# Side-chain changes in a nanobody modelled against an HD domain-containing protein

The target is an HD domain-containing protein from Chloroflexota.

Target sequence: MLNETANKQPSDGSEANQNNQTRANASVTLNGYRLVTVDDLKRDPEVTAILQATNATMKQLGYTEHGQRHAGLVGNIAQNVLEHLGYDQRTYQLANIAGYLHDIGNVIHRQNHALSGALMAWEILKRMNMAPQECVLVMNAIGNHEEERGTATNAVSAAVIIADKADVHRSRVQNPRMEDFDIHDRVNYAAKRSFVRVRPEEKIIALELEIDTYYAAVIEYFEIFLSRMTMMRQACEFLGCKYQLIINDTQFA

Starting nanobody (both chains numbered sequentially): QVKLQQSGGGLVQPGGSLRLSCAASESISNKNLMGWYRQAPGNQRELVATITSWGIAYYADSVKGRFTISRDNAKNTVYLQMNNLEPGDTAVYYCNLLIARGDDRNERYWGQGTQVTVSS

The predicted pose of the binder on its target:
Amino acid sequence: MLNETANKQPSDGSEANQNNQTRANASVTLNGYRLVTVDDLKRDPEVTAILQATNATMKQLGYTEHGQRHAGLVGNIAQNVLEHLGYDQRTYQLANIAGYLHDIGNVIHRQNHALSGALMAWEILKRMNMAPQECVLVMNAIGNHEEERGTATNAVSAAVIIADKADVHRSRVQNPRMEDFDIHDRVNYAAKRSFVRVRPEEKIIALELEIDTYYAAVIEYFEIFLSRMTMMRQACEFLGCKYQLIINDTQFA
Amino acid sequence: QVKLQQSGGGLVQPGGSLRLSCAASESISNKNLMGWYRQAPGNQRELVATITSWGIAYYADSVKGRFTISRDNAKNTVYLQMNNLEPGDTAVYYCNLLIARGDDRNERYWGQGTQVTVSS
Repeated sequence: MLNETANKQPSDGSEANQNNQTRANASVTLNGYRLVTVDDLKRDPEVTAILQATNATMKQLGYTEHGQRHAGLVGNIAQNVLEHLGYDQRTYQLANIAGYLHDIGNVIHRQNHALSGALMAWEILKRMNMAPQECVLVMNAIGNHEEERGTATNAVSAAVIIADKADVHRSRVQNPRMEDFDIHDRVNYAAKRSFVRVRPEEKIIALELEIDTYYAAVIEYFEIFLSRMTMMRQACEFLGCKYQLIINDTQFA
Repeated sequence: QVKLQQSGGGLVQPGGSLRLSCAASESISNKNLMGWYRQAPGNQRELVATITSWGIAYYADSVKGRFTISRDNAKNTVYLQMNNLEPGDTAVYYCNLLIARGDDRNERYWGQGTQVTVSS
């Protein structure tokens, strides 16, 4: 017998959204709370509007891309890190959610965006009927991801930091004129591949980069991403792993 | 205001060794690079080696295998051990400190320079 997944017809005879209602109800399995997924967030028009506005704001201010591509990639990498390290399914699903939402506070202001984003995530996830303990975990991970003030506080938090600090890639460049590139534009444009590889048996998390040295020297990556490298290493250590940095097949850490 | 005080250098025959030192005037956060650049007459200043506060070193191809960079964080000091020196290593060597302050606000400081001369 179907409990909360049973189909119901609208009272006026329309076929409106009965499948959507049934699918939403099928996700309720946590003591009356909903098991919210990153796919629920990707389909949510409020979250979509926030991420689009976030990227438009960051582009206007001259920052790299902060839209749905970056959000999705950070979520997926955060999930993959914890999954390969043997964490349970719900924990790495929460890392995906936290990664997807981590930068939404930039819609308000770049400064303190981790803290404002954490509060916004609380409101969004509460609206979706996520369990309070899960909301707090996501809120904590978002609030602690910022380079100046953040630190890993748990596994989800560490995974978000690792994933976020790994995203250097040419698709992040929003400046349309190459002659106007600053050093951040050139380094991101030079990055043809960025990949986080987890080797759980060896307790290693490696960042693998392919840098086209026509556009940026490897040393320029070190100089502008020094804070990222430090924070990423600390998050890897929190997970009991060694951080490795591999650029153009040369291991630097 | 961070100041960098260099020591070492001098004249050495080809195949010889020298050690350069550079001390920062104050304690620095753990988000920094310390290292060495060099400049020969008529040339642009070029990177020699740099190292993070936690031990990741980067070397120019021309010195890889011959030079070793290290640091003592308790003394805020970076060292460059230069072995198997060649006449092409002749230059003024400048200590460099790059401090990450967040918000893409990096600060760069330079030492006074020290002459290294490799000649027979």

Every structure and binding outcome here is a prediction from a modelled interface, and none is measured.

## Step 1

The nanobody changes Y to L at position 58 in CDR2 and G to S at position 102 in CDR3. Y58 rests on target V218, I219 and F252, while G102 grazes target E148.

The predicted binding call is a gain, so this variant becomes the parent sequence from which further changes are made. L58 additionally reaches F222, and S102 hydrogen-bonds to E148. A closer hydrophobic fit, the new polar contact or both may be responsible.

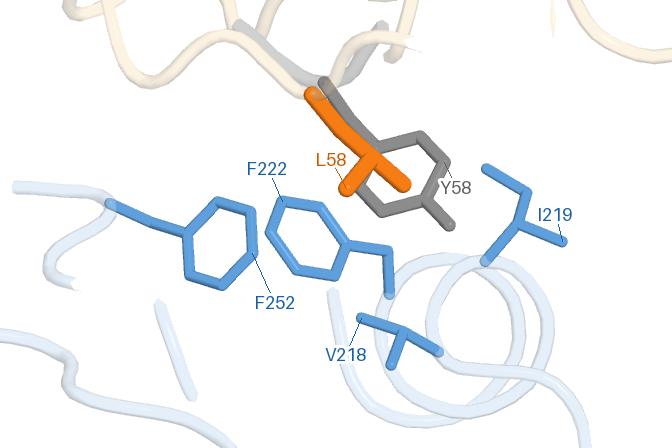
Y to L at position 58 beside target V218, I219, F222 and F252, with the old side chain gray, the new one orange and target residues blue. Dashes in these pictures mark polar contacts in a single prediction; the text follows the consensus of the predictions, so the two can differ.

## Step 2

T to I at position 52 accompanies D to E at position 103. T52 brushes target L226, and D103 lies near the like-charged target E148.

Predicted affinity rises above that of the parent sequence, and both changes are kept. I52 settles against F222 and L226, plausibly suiting this nonpolar patch better than a hydroxyl does. The longer E103 forms a salt bridge with target R228 and backbone hydrogen bonds to E147 and H184, although E147 also carries a like charge. Binder W54 and D104 gain contacts too, so the benefit may be distributed.

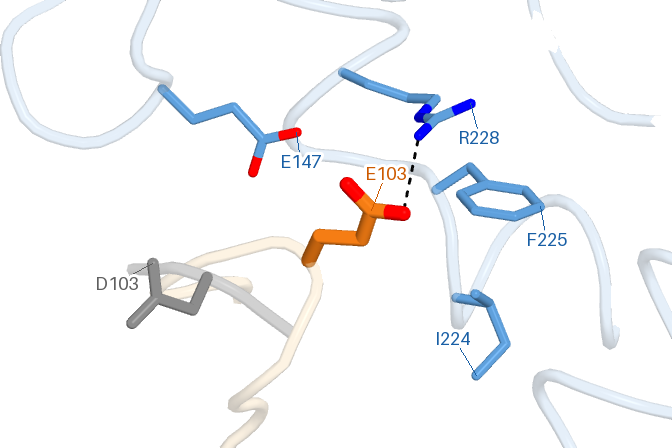
D to E at position 103 near target E147, I224, F225 and R228, with the old binder laid onto the new pose.

## Step 3

The changes are L to F at position 33 in CDR1 and I to V at position 52. Both original residues touch target F222, with L33 also meeting E223 and I52 meeting L226.

One would expect this variant to bind far more weakly, and it is set aside. F33 trades E223 for L226, V52 loses F222, and binder L58 leaves target V218. Both replacements are hydrophobic, which suggests that shape matters here as well.

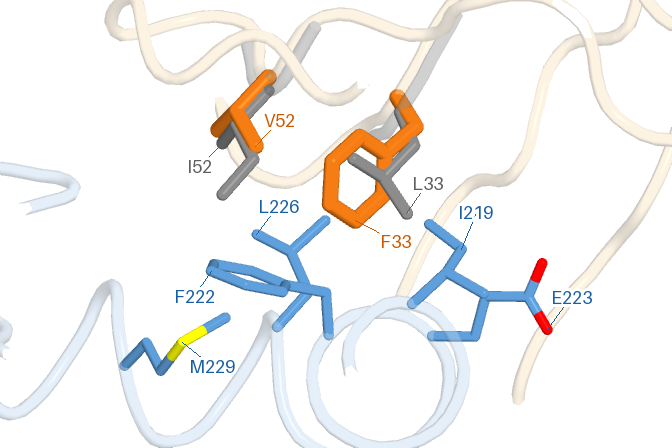
L to F at position 33 and I to V at position 52, with target I219, F222, E223, L226 and M229.

## Step 4

This step pairs N to Y at position 30 with D to S at position 104. N30 skims target T230 and Q234, and D104 forms a salt bridge with target R110.

Per the model, recognition probably remains about the same, so the parent sequence stands. Y30 leans on T230 and hydrogen-bonds to R233. S104 gives up the salt bridge, but binder E103 takes over R110, perhaps compensating.

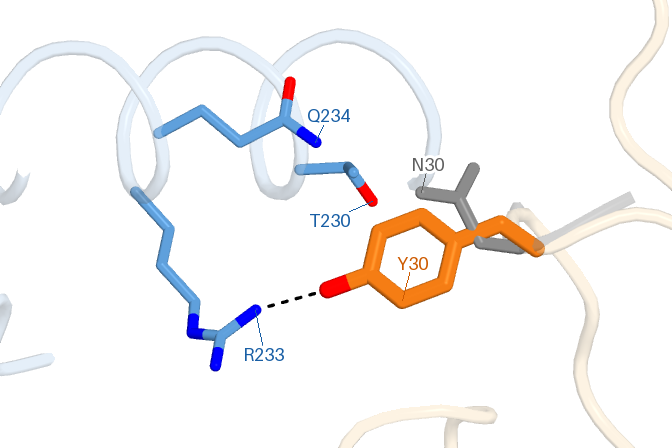
N to Y at position 30, with target T230, R233 and Q234.

## Step 5

I to H at position 52 is combined with L to E at position 98. I52 contacts target F222 and L226, while L98 lies against target E223.

The computed call is a large loss, and neither change is kept. The model cannot place this variant reliably. Possible causes are a polar ring in a hydrophobic patch and a carboxylate facing the acidic E223.

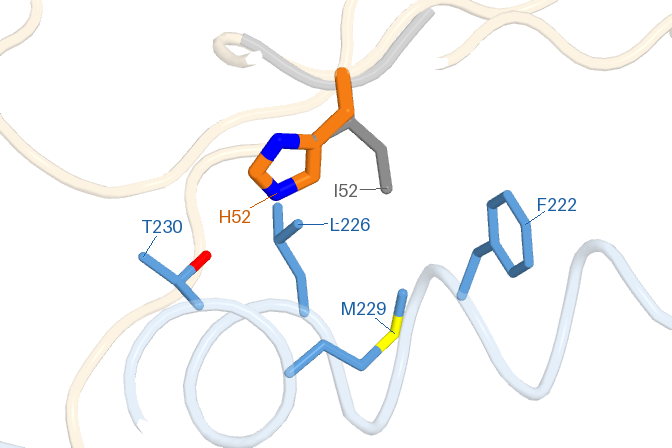
I to H at position 52 near target F222, L226, M229 and T230, with the variant laid onto the earlier pose.

## Step 6

Here the changes are N to K at position 32 and L to D at position 98. N32 has only marginal contact with target L226, and L98 adjoins target E223.

Predicted affinity sinks far below that of the parent sequence, which is retained. No dependable binding arrangement emerges. Repulsion between D98 and E223 is plausible, though K32 may contribute.

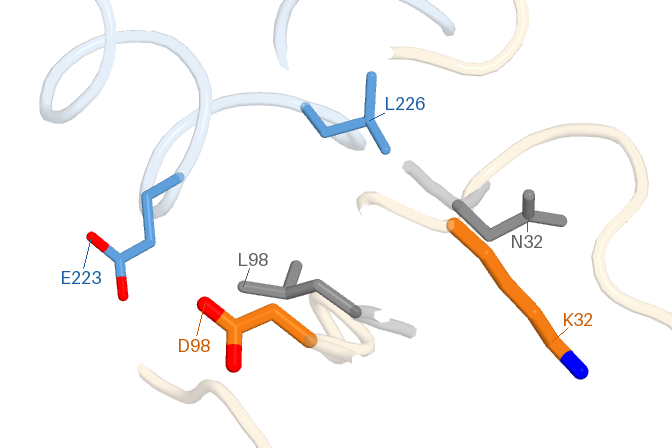
L to D at position 98 and N to K at position 32, with target E223 and L226.

## Step 7

The nanobody receives I to T at position 28 and A to T at position 57. I28 makes no persistent target contact, and A57 only grazes target F252.

This variant is expected to bind more tightly and becomes the parent sequence. Neither threonine adds a contact, so local interactions do not explain the gain. Elsewhere, binder T50 meets target I219 and binder E103 pairs with target R110, possibly reflecting a small shift in the pose.

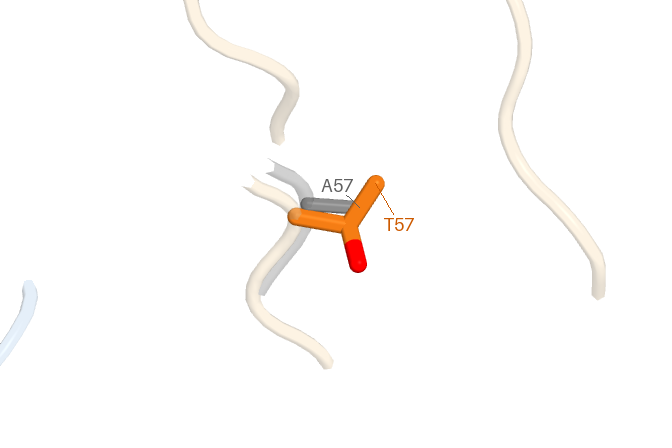
A to T at position 57, with no target residue close enough to be drawn.

## Step 8

K to L at position 31 accompanies N to R at position 106. K31 hydrogen-bonds to target S227 and the E147 backbone and rests on T230, while N106 hydrogen-bonds to the target E223 backbone.

In the model, recognition is essentially intact, and the parent sequence stays. L31 lies along L226, S227 and T230, and R106 against I224. This packing may offset the lost hydrogen bonds and the loosening of binder E103 from target R110 and E147.

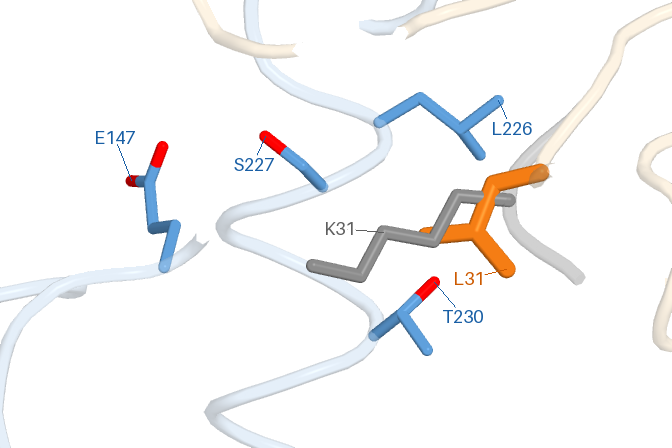
K to L at position 31, with target E147, L226, S227 and T230.

## Step 9

The changes are I to L at position 52 and L to H at position 98. I52 sits on target F222 and L226, and L98 on target E223.

The predicted call is a loss, so the variant is dropped. L52 keeps the same partners, and H98 adds a hydrogen bond to the E223 backbone. However, binder N106 loses its bond to that backbone and E103 its bond to target H184, suggesting a disturbed CDR3.

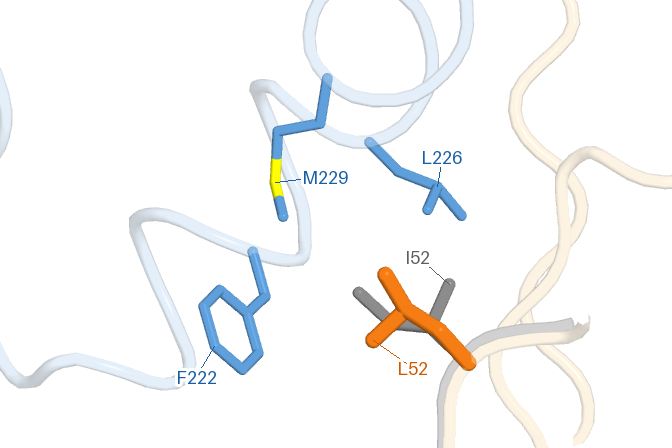
I to L at position 52, with target F222, L226 and M229.

## Step 10

S to Y at position 102 is paired with D to Y at position 104. S102 touches target E148, and D104 forms its salt bridge with target R110.

Modelled affinity stays roughly level, and the parent sequence is kept. Y102 remains against E148 and adds a backbone hydrogen bond, while Y104 merely brushes H184, I224 and R228. Binder K31 and E103 lose their bonds to target E147. As in step 4, the D104 salt bridge appears dispensable.

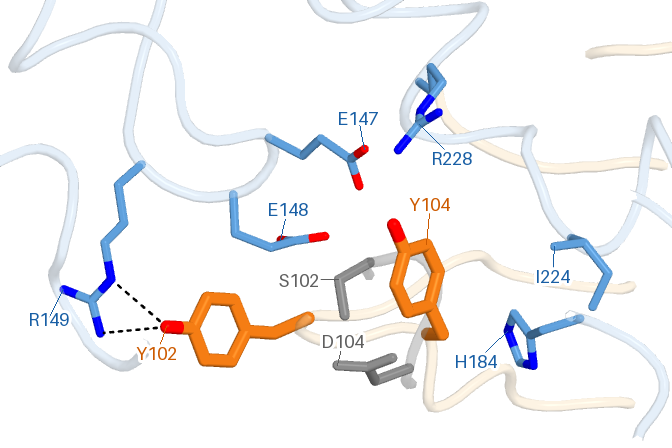
S to Y at position 102 and D to Y at position 104 near target E147, E148, R149, H184, I224 and R228, with the old binder laid onto the new pose.

## Step 11

This step makes L to K at position 33 and L to R at position 98. Both leucines flank target E223, and L33 also touches F222.

One would expect far weaker binding, and the changes are discarded. The model finds no convincing placement. Although positive charges might seem suited to E223, binder R108 already pairs with it, and burying more charge where leucines sat is probably costly.

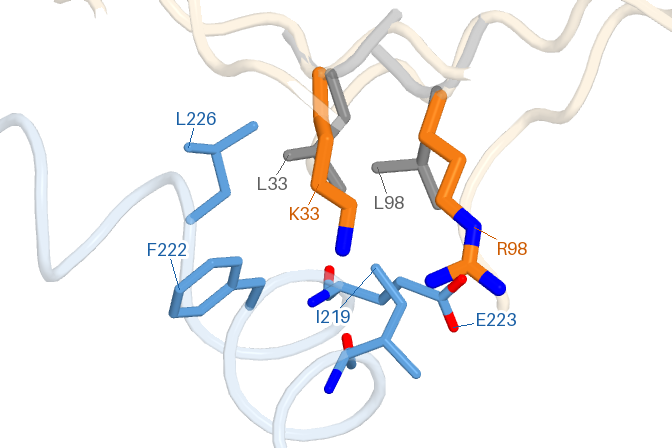
L to K at position 33 and L to R at position 98 near target I219, F222, E223 and L226, with the variant laid onto the earlier pose.

## Step 12

L to I at position 33 accompanies I to L at position 52. L33 meets target F222 and E223, and I52 meets F222 and L226.

Per the model, the exchange probably impairs recognition, and it is not adopted. Both positions keep their partners and I33 adds L226, but binder K31 loses its bond to the target E147 backbone. The contacts explain little, although altered branching may spoil the fit.

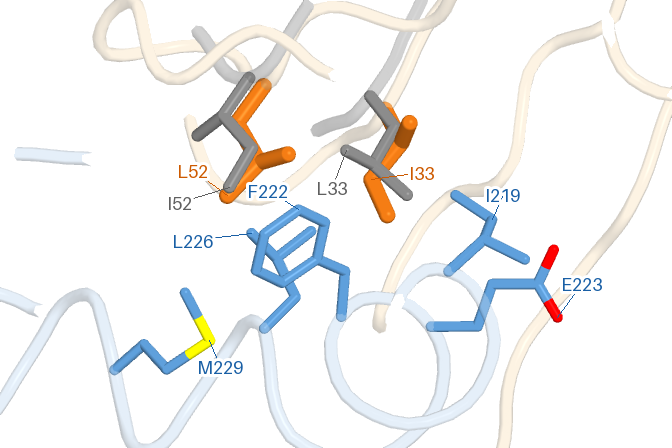
L to I at position 33 and I to L at position 52, with target I219, F222, E223, L226 and M229.

## Step 13

The changes are N to F at position 32 and W to K at position 54. N32 skims target L226, whereas W54 covers target M229, T230, R233 and Y243 and hydrogen-bonds to T230.

The computed call is a large loss, leaving the parent sequence in place. F32 remains marginal and K54 finds no lasting partner, while binder I52 and I56 lose some hydrophobic contact. Removing the broad indole ring is the likelier cause, and nearby R233 may repel lysine.

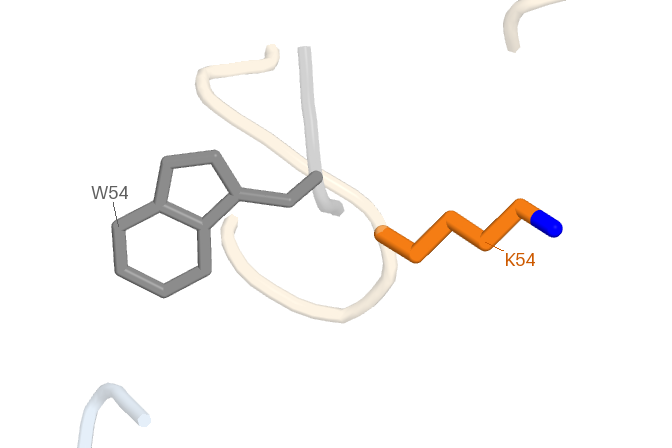
W to K at position 54, with the old binder laid onto the new pose and no target residue close enough to be drawn.

## Step 14

L to Q at position 58 is combined with N to Y at position 106. L58 contacts target V218, I219, F222 and F252, and N106 bonds to the target E223 backbone.

Predicted affinity falls below that of the parent sequence, so neither change survives. Q58 hydrogen-bonds to the I219 backbone but leaves F252, and Y106 moves to I224. An amide may suit this nonpolar patch poorly, though binder K31, L33 and E103 also lose contacts.

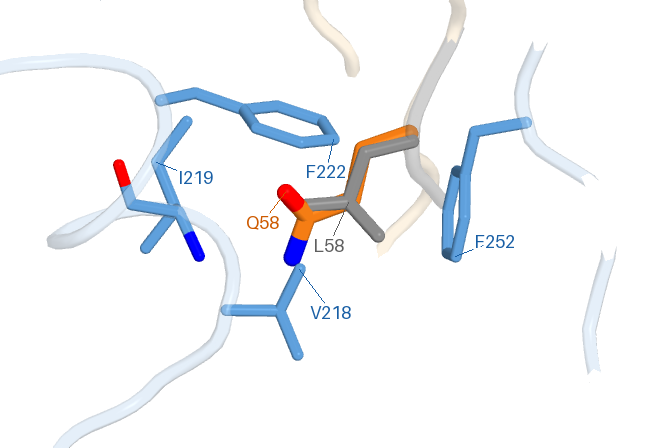
L to Q at position 58, with target V218, I219, F222 and F252.

## Step 15

This step pairs L to N at position 98 with A to R at position 100. L98 rests on target E223, and A100 on target L226 and S227.

The variant is expected to bind much more weakly and is set aside. N98 scarcely reaches E223, and R100 hydrogen-bonds to H184 and the I224 backbone. Binder Y37 loses its bond to E223, and K31 its bonds to target E147 and S227. Lost leucine packing or the bulk of arginine could unseat the interface.

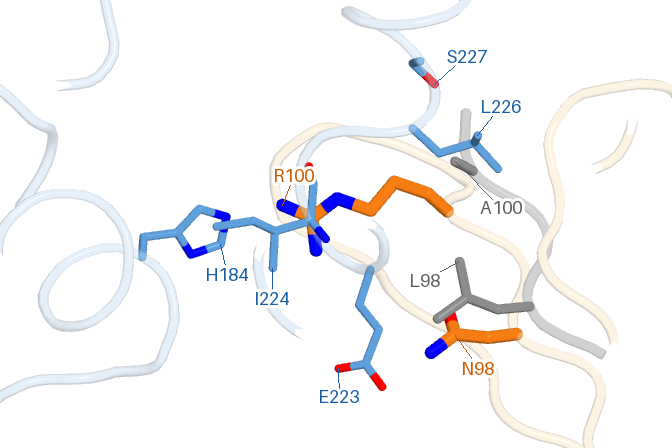
A to R at position 100 and L to N at position 98, with target H184, E223, I224, L226 and S227.

## Step 16

L to D at position 33 accompanies I to V at position 56. L33 touches target F222 and E223, and I56 touches target F222, F252 and A253.

Per the model, recognition is probably severely impaired, and the parent sequence remains. No reliable complex is predicted. An acid beside F222 and E223 seems more disruptive than shortening I56, but the changes are not tested separately.

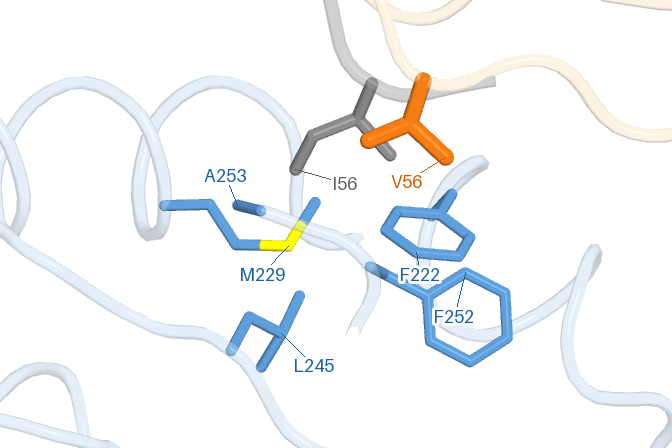
I to V at position 56, with target F222, M229, L245, F252 and A253.

## The resulting design and the target's preferences

The best design comes from step 7 and carries T28, I52, T57, L58, S102 and E103. It is predicted to bind far better than the starting nanobody, with a confidently modelled interface.

Final sequence: QVKLQQSGGGLVQPGGSLRLSCAASESTSNKNLMGWYRQAPGNQRELVATIISWGITLYADSVKGRFTISRDNAKNTVYLQMNNLEPGDTAVYYCNLLIARSEDRNERYWGQGTQVTVSS

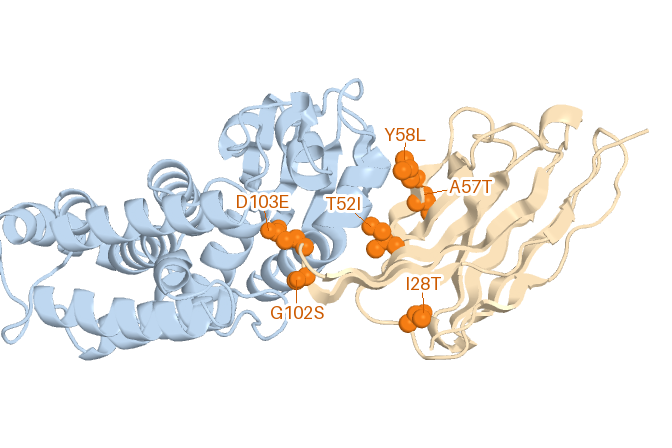
The whole final complex, with the target pale blue, the binder pale orange and side chains that differ from the start as orange spheres.

Because changes always come in pairs, preferences at individual positions are inferences. The predictions favor closely fitted aliphatic side chains at binder L33, I52, I56 and L58, surrounding target F222 and extending to I219, L226 and F252. They also favor a broad aromatic at W54, against target M229, T230, R233 and Y243, and the small A100 beside target L226 and S227.

Target E223 appears best served by nonpolar packing from binder L98, with Y37 and R108 supplying its polar partners. In CDR3, E103 offers an acid long enough to reach target R228 and R110. Binder positions 30, 31, 102 and 104 seem more tolerant, and position 106 accepts arginine alongside L31.

The predictions argue against charge at binder positions 33 and 98, polar replacements at 52, 58 and 98, and removal of the W54 ring. Even conservative hydrophobic substitutions at 33 and 52 accompany predicted losses, and an added hydrogen bond does not reliably repay disturbed packing.